Researcher: The target is the thiamine biosynthesis protein ThiS from Carboxydocella, and the binder is a nanobody.

Target sequence: MVEILLNGQPTSIEAGTTIAALLASKNLNPQLVVVEVNREIIDRNRFAEVALNPGDQVEIVKFLGGG

Starting nanobody: QVQLQESGGGLVQAGGSLRLSCAASGNTSSILIMGWYRQAPGKEREFVAGIAKTLTLYADSVKGRFTISRDNAKNTVYLQMNSLKPEDTAVYYCAAIERENRRQYWGQGTQVTVSS

Folding the sequences together gives this model.
Amino acid sequence: MVEILLNGQPTSIEAGTTIAALLASKNLNPQLVVVEVNREIIDRNRFAEVALNPGDQVEIVKFLGGG
Amino acid sequence: QVQLQESGGGLVQAGGSLRLSCAASGNTSSILIMGWYRQAPGKEREFVAGIAKTLTLYADSVKGRFTISRDNAKNTVYLQMNSLKPEDTAVYYCAAIERENRRQYWGQGTQVTVSS
């Protein structure tokens, strides 16, 4: 298990977890989110190949708004 | 604090075009997403378009007709609205969303009226 900051909250994940796996675990549609790792926006075609490291600052923000 | 100011609304005939602007001022460094929402009379506010850096997203009802863009030097986002329809009539609100879901900021809105 490794720890990342997810939307500012310490979050434990399995070592080697990819962005795609993290999104799937939260039931999030990759077409409807912005993912930023350490202040870099990651293209969704890289979600399956980018693994998260200990201490990564991860932002997942949905474009969808009900407001 | 972030302040958003919309401009560019008005009256236009169906098939016409308008370009909305939203200028952001204040402490904008934590803003990840800027976008546009709209609210027609008697309806809920709905998402129109959003932009984060170069990544864009559109509501299905406006795809192919509306284009969102950003001028980072001016801290301004634009919504180019083409092929306007009467159902596009609404108050259009600019919105900004901070990282870590801390705050959402809203403009005061600009009226767009599309006459048939």
């Amino acid at each position: 298990m490794v720890e990342i900051l997810l939307n500012g909250q310490p979050t434990s994940i399995e070592a080697g977890t990819t962005i795609a796996a993290l999104l799937a675990s939260k039931n999030l549609n990759p077409q409807l989110v912005v993912v930023e790792v350490n202040r870099e926006i990651i293209d969704r075609n890289r979600f399956a190949e980018v693994a998260l490291n200990p201490g990564d600052q991860v932002e997942i923000v949905k474009f969808l708004g009900g407001g | 604090q972030v302040q958003l100011q919309e401009s560019g609304g008005g009256l236009v005939q169906a098939g016409g075009s308008l370009r909305l602007s939203c200028a952001a001022s204040g402490n904008t460094s934590s803003i990840l997403i800027m976008g546009w929402y709209r609210q027609a009379p008697g309806k809920e506010r709905e998402f129109v378009a959003g932009i984060a850096k170069t990544l864009t997203l559109y509501a299905d009802s406006v795809k192919g007709r509306f284009t969102i863009s950003r001028d980072n030097a001016k801290n301004t986002v634009y919504l180019q609205m083409n092929s306007l329809k009467p159902e596009d009539t609404a108050v259009y609100y600019c919105a900004a969303i901070e990282r870590e879901n801390r705050r959402q900021y809203w403009g005061q809105g600009t009226q767009v009226t599309v006459s048939s």

How does the starting design sit?

Modeller: All structures and binding outcomes here come from computation, with nothing measured experimentally. Numbering runs sequentially along each chain, without an antibody scheme.

The nanobody covers a hydrophobic patch formed by the target's V34, V61 and F63. In CDR1, L32 rests on V61 and I33 spans the patch. In CDR2, A52 and L55 meet V34, K53 meets I41, and L57 lies against the target's L32 and F63. Framework residues F47 and Y37 reach F63 and G65, respectively. In CDR3, I97 touches V61 and R99 forms a salt bridge with E36, although it is also near the target's positive R39. E100 lies against the N7–G8 loop and makes a backbone hydrogen bond to E59, which shares its negative charge.

Researcher: What happens with Y58F and I97T?

Modeller: This mutant ranks higher than the start and becomes the running best. Position 58 in CDR2 has no consistent target contact with either ring. T97 keeps isoleucine's contact with the target's V61 using a smaller, more polar side chain. The binder's E100 shifts from N7 toward E59, and its W106 reaches G67. Threonine may fit better, but this pair cannot separate the two effects.

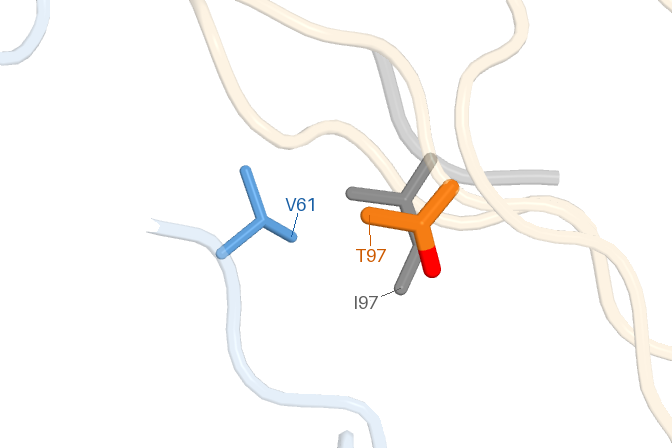
I97T beside the target's V61, with the old side chain gray, the new one orange and target residues blue. These views use one predicted model apiece and draw its polar contacts as dashes; some don't hold up in repeat predictions, and the text doesn't count them.

Researcher: What about G50P with L57I in CDR2?

Modeller: That is a poorer predicted binder, so the running best stands. Proline presses against the target's F63, which glycine only grazes. However, I57 trades leucine's contacts with the target's L32 and F63 for L64, and the binder's W106 loses G67. Proline's backbone constraint or isoleucine's different branching could be responsible.

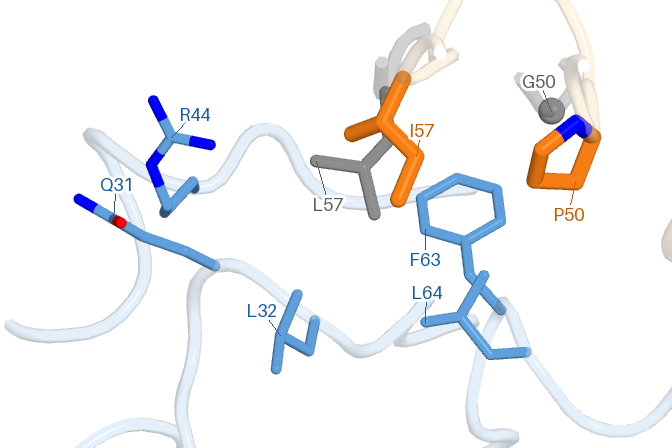
G50P and L57I with the target's Q31, L32, R44, F63 and L64.

Researcher: How do L55G and Q104N fare?

Modeller: They are predicted to impair binding severely and are dropped. In the running best, L55 lies against the target's F63, while Q104 in CDR3 brushes the G65–G67 tail. The mutant cannot be placed reliably, so its contacts are unknown. Glycine removes a hydrophobic side chain and asparagine shortens a polar one, and either might matter.

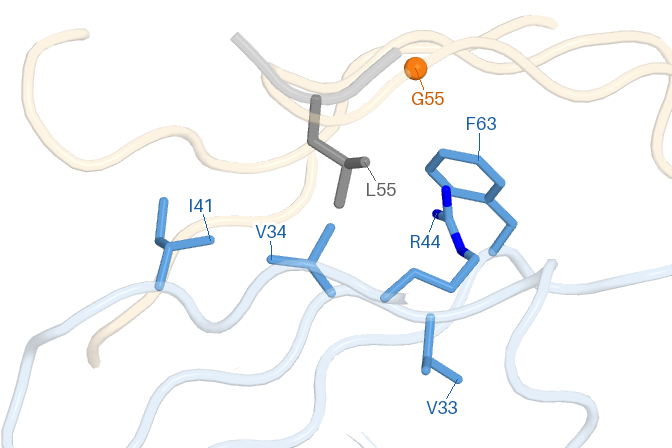
L55G with the target's V33, V34, I41, R44 and F63.

Researcher: And L32I, L55F and R102S together?

Modeller: The mutant ranks lower, and we keep the running best. There, the binder's L32 nestles among V34, I41 and V61, L55 meets F63, and R102 in CDR3 lies along N7 and V61. The new binding arrangement is uncertain. Reshaping two hydrophobic contacts while shortening a third side chain may spoil the fit, but no single mutation can be blamed.

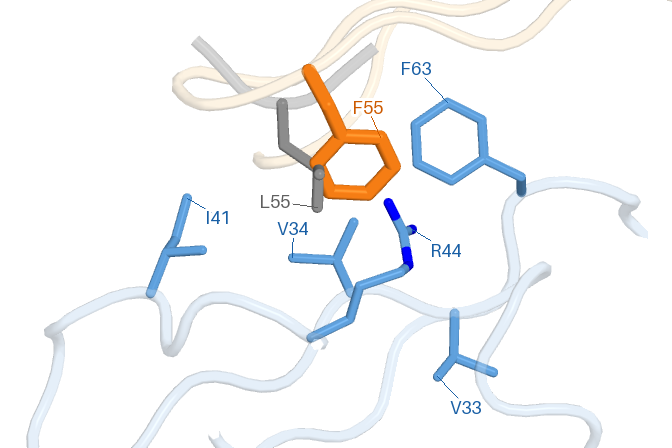
L55F with the target's V33, V34, I41, R44 and F63.

Researcher: What do R99G and E100K do in CDR3?

Modeller: They are computed to be unfavorable and are not kept. Lysine might seem a good partner for the target's E59, since it replaces a like charge. But glycine removes the arginine that pairs with E36 and lies against R39 and E59. Losing that salt bridge could outweigh any benefit, though there is no dependable model of this complex to check.

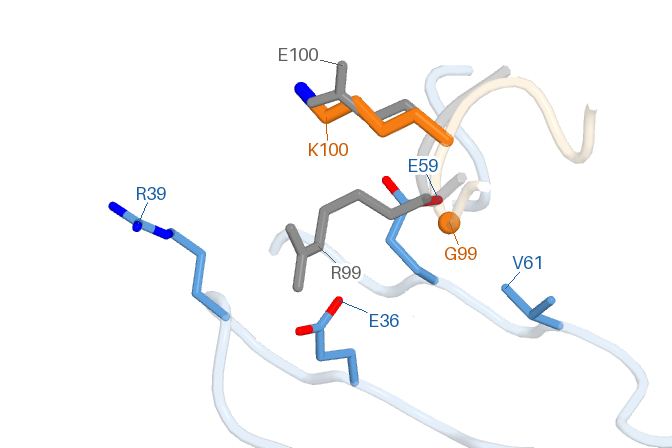
R99G and E100K with the target's E36, R39, E59 and V61.

Researcher: Take L32Y and I33L in CDR1.

Modeller: This pair is inferior by the score, leaving the running best unchanged. The original residues share the target's V34 and V61, with L32 also reaching I41 and I33 reaching F63. The mutant's position on the target is unresolved. A bulky tyrosine and a differently branched leucine may fit this patch poorly, even though both offer hydrophobic surface.

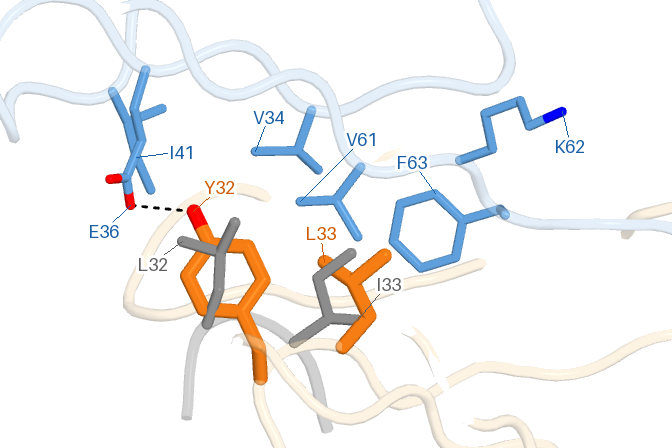
L32Y and I33L with the target's V34, E36, I41, V61, K62 and F63.

Researcher: What about G50Y alone?

Modeller: It ranks lower and is set aside. Where glycine only skims the target's F63, tyrosine contacts V34 and F63 and hydrogen-bonds to the V33 backbone. The binder's Y37 also gains contacts with F63 and L64, and K53 pairs with E36. In exchange, its F47 loses L64, and its L57 loses the target's L32 and F63. The ring appears to displace existing packing, suggesting little spare room at position 50.

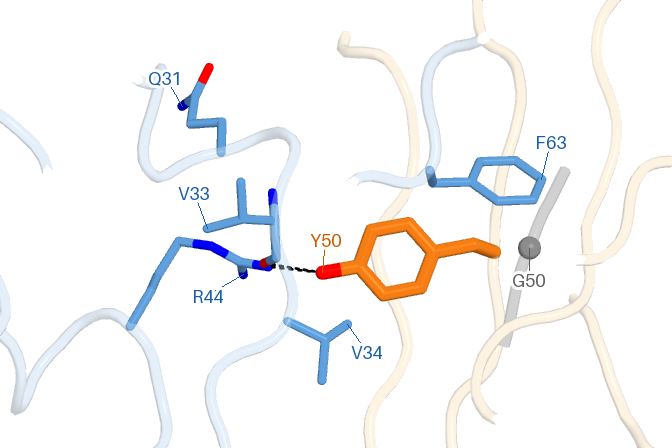
G50Y with the target's Q31, V33, V34, R44 and F63.

Researcher: How does R102G compare?

Modeller: It is predicted to improve binding and becomes the running best. Arginine's contacts with the target's N7 and V61 disappear, and glycine makes no lasting ones. Nearby, the binder's R99 moves off the positive R39 and closer against E36, while E100 moves from E59 toward N7. W106 loses G67. Glycine may let CDR3 settle with less strain between like charges, although that is an inference.

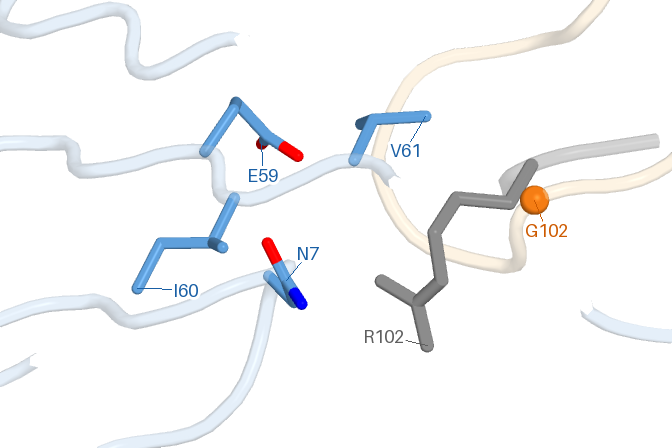
R102G with the target's N7, E59, I60 and V61.

Researcher: From there, what about E100P, N101T and G102R?

Modeller: This mutant is far superior by the score and takes over as the running best. P100 keeps the contact with the target's N7 and G8, giving up the backbone hydrogen bond to E59 but also the charge repulsion. Position 101 stays clear of the target, and the restored R102 again meets N7 and V61. The binder's L55 moves from R44 and F63 to I41, and R99 loosens against E36 while keeping the salt bridge.

Proline plausibly stiffens CDR3 in a suitable shape, but it is not tested alone. Arginine's return also suggests that the preference at 102 depends on its neighbors.

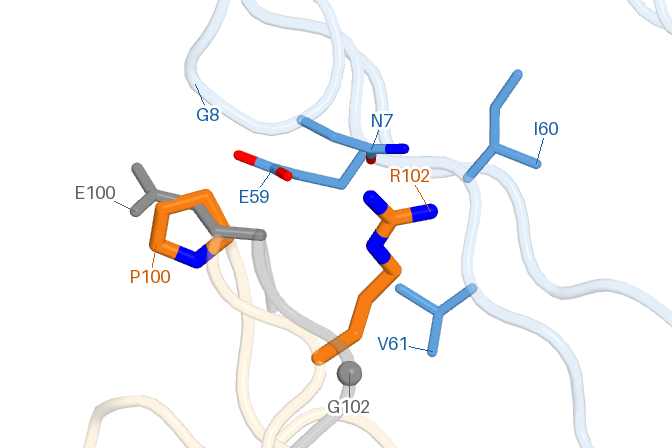
E100P and G102R with the target's N7, G8, E59, I60 and V61.

Researcher: What is the effect of T97A with R99Y?

Modeller: It is a much poorer predicted binder, so neither mutation stays. Alanine offers less surface to the target's V61 than threonine, and tyrosine cannot reproduce arginine's salt bridge with E36. Both are plausible costs, but the modelled complex is too uncertain to show new contacts.

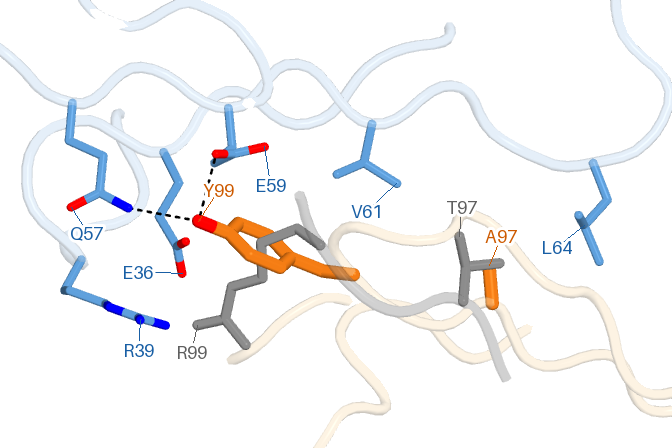
T97A and R99Y with the target's E36, R39, Q57, E59, V61 and L64.

Researcher: Consider G50V, K53Y and R102H.

Modeller: The mutant ranks far lower and is discarded. V50 makes fuller contact with the target's F63, and Y53 only grazes I41, as lysine does. H102 keeps N7 and V61 and adds hydrogen bonds to N7 and E59. The binder's L55 gains V34, but its L32 loses V34 and I41, and Y37 loses its hydrogen bond to the G65 backbone. The additions seem not to compensate. Crowding at 50 would fit the other substitutions there, though valine's effect is not isolated.

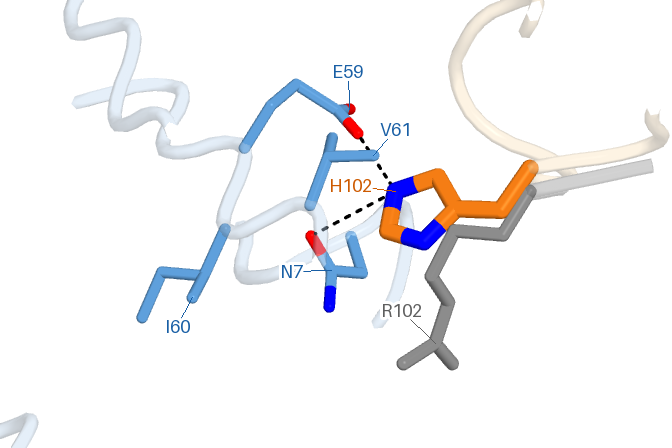
R102H with the target's N7, E59, I60 and V61.

Researcher: How about S29D, L55F and T97P?

Modeller: These are computed to be strongly unfavorable, and the running best holds. S29 in CDR1 lightly touches the target's R39, L55 rests on I41, and T97 meets V61. Aspartate could in principle attract R39, but no trustworthy arrangement emerges. Phenylalanine's bulk or proline's restriction of the backbone at the base of CDR3 could interfere.

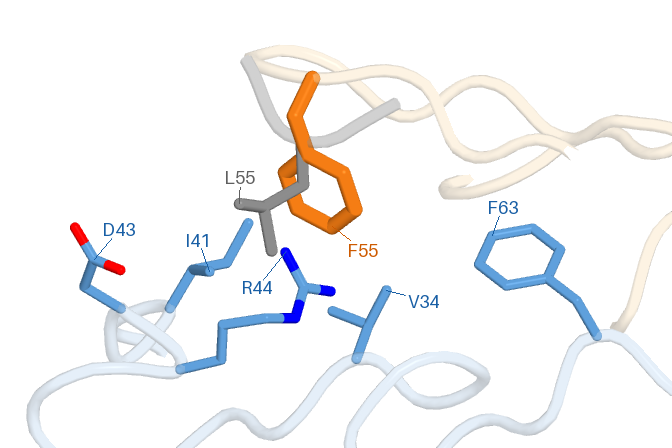
L55F with the target's V34, I41, D43, R44 and F63.

Researcher: And T56V with P100G?

Modeller: That ranks much lower and is not carried forward. In CDR2, V56 remains peripheral, brushing the target's R44 as well as F63. G100 loses proline's contact with N7 and G8 and only skims E59. The binder's R99 lies closer against E36, but T97 loses V61. Glycine is uncharged too, so proline's shape and rigidity probably matter beyond removing a negative charge, although T56V may contribute.

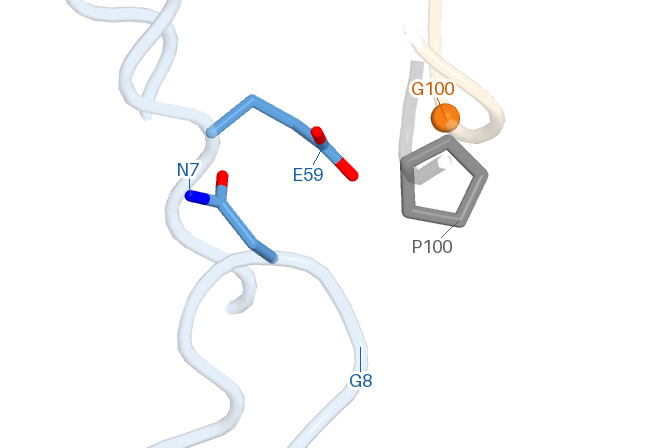
P100G with the target's N7, G8 and E59.

Researcher: What do S29Q, L32M and A52L give?

Modeller: They give a far poorer predicted binder, and none is retained. In the running best, S29 is marginal to the target's R39, L32 fits among V34, I41 and V61, and A52 sits against V34. Longer side chains might overfill the space around V34, but the mutant's placement is too doubtful to confirm it.

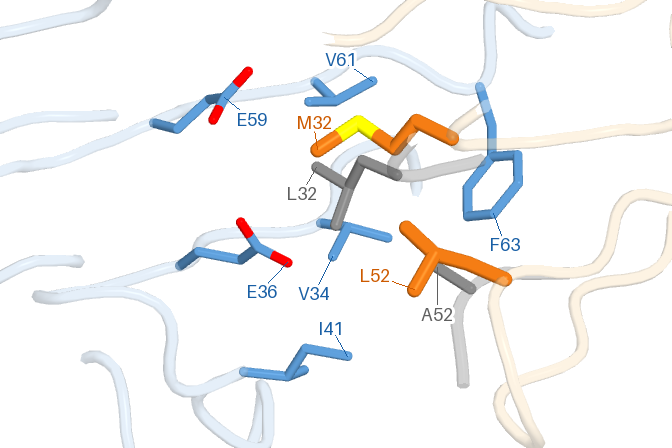
L32M and A52L with the target's V34, E36, I41, E59, V61 and F63.

Researcher: What happens with I33V, R99Y and P100H?

Modeller: The combination is predicted to impair binding greatly, so the running best remains. V33 keeps the target's V34, V61 and F63. Y99 replaces the E36 salt bridge with a hydrogen bond, and H100 keeps N7 and G8 while hydrogen-bonding to E59. The binder's K53 gains a salt bridge to E36 and a hydrogen bond to the R39 backbone, and L55 gains V34. However, its L32 loses V34 and I41, and R102 loses V61. Again, new polar contacts appear not to make up for lost hydrophobic packing.

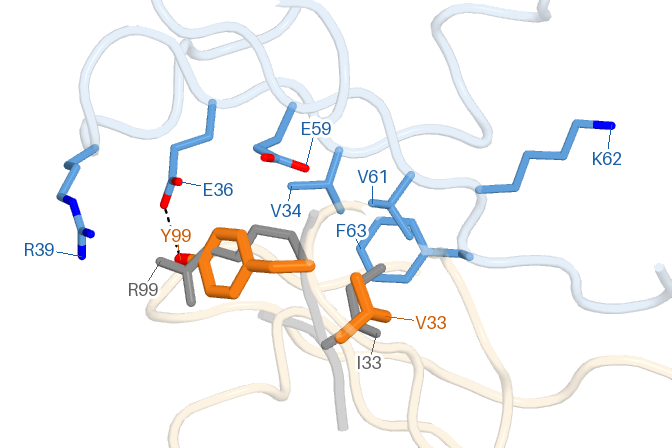
I33V and R99Y with the target's V34, E36, R39, E59, V61, K62 and F63.

Researcher: What about T97I by itself?

Modeller: This reversion is far inferior by the score and is rejected. Threonine rests against the target's V61, whereas the isoleucine mutant has no reliably modelled position. The single change shows that threonine is preferred in this background and suggests that it helped in the first mutant. Its smaller size or hydroxyl may suit the site, but the contacts do not explain so large a difference.

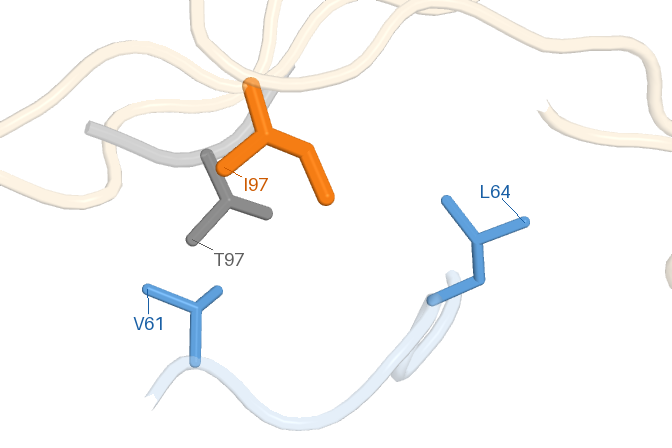
T97I with the target's V61 and L64.

Researcher: Which design is best overall?

Modeller: It carries Y58F, I97T, E100P and N101T, with the original R102 restored. It ranks far higher than the start, and its interface is predicted with confidence.

Final nanobody: QVQLQESGGGLVQAGGSLRLSCAASGNTSSILIMGWYRQAPGKEREFVAGIAKTLTLFADSVKGRFTISRDNAKNTVYLQMNSLKPEDTAVYYCAATERPTRRQYWGQGTQVTVSS

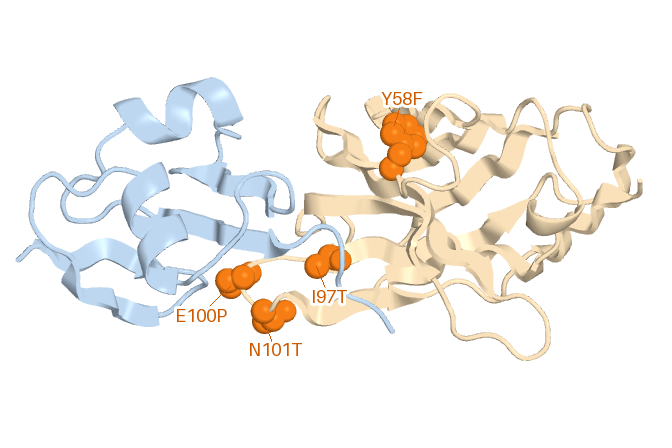
The whole final complex, with the target pale blue, the binder pale orange and side chains that differ from the start as orange spheres.

Researcher: What does this target want from a binder?

Modeller: The predictions favor closely fitted aliphatic side chains over the target's V34, I41, V61 and F63, supplied by the binder's L32, I33, A52, L55 and L57, with glycine leaving room at 50. In CDR3 they favor threonine at 97 against V61, arginine at 99 pairing with E36, and proline at 100 against N7 and G8. Position 102 seems more adaptable, with arginine meeting N7 and V61 in this design. Along the target's tail, the binder's F47 meets L64, Y37 hydrogen-bonds to the F63 and G65 backbone, and Q104 to that of G66.

They disfavor tyrosine at 50 and isoleucine at 97 most directly. The combined mutants also argue, less certainly, against reshaping the central hydrophobic residues, removing R99, replacing P100, or gaining hydrogen bonds at the expense of existing packing.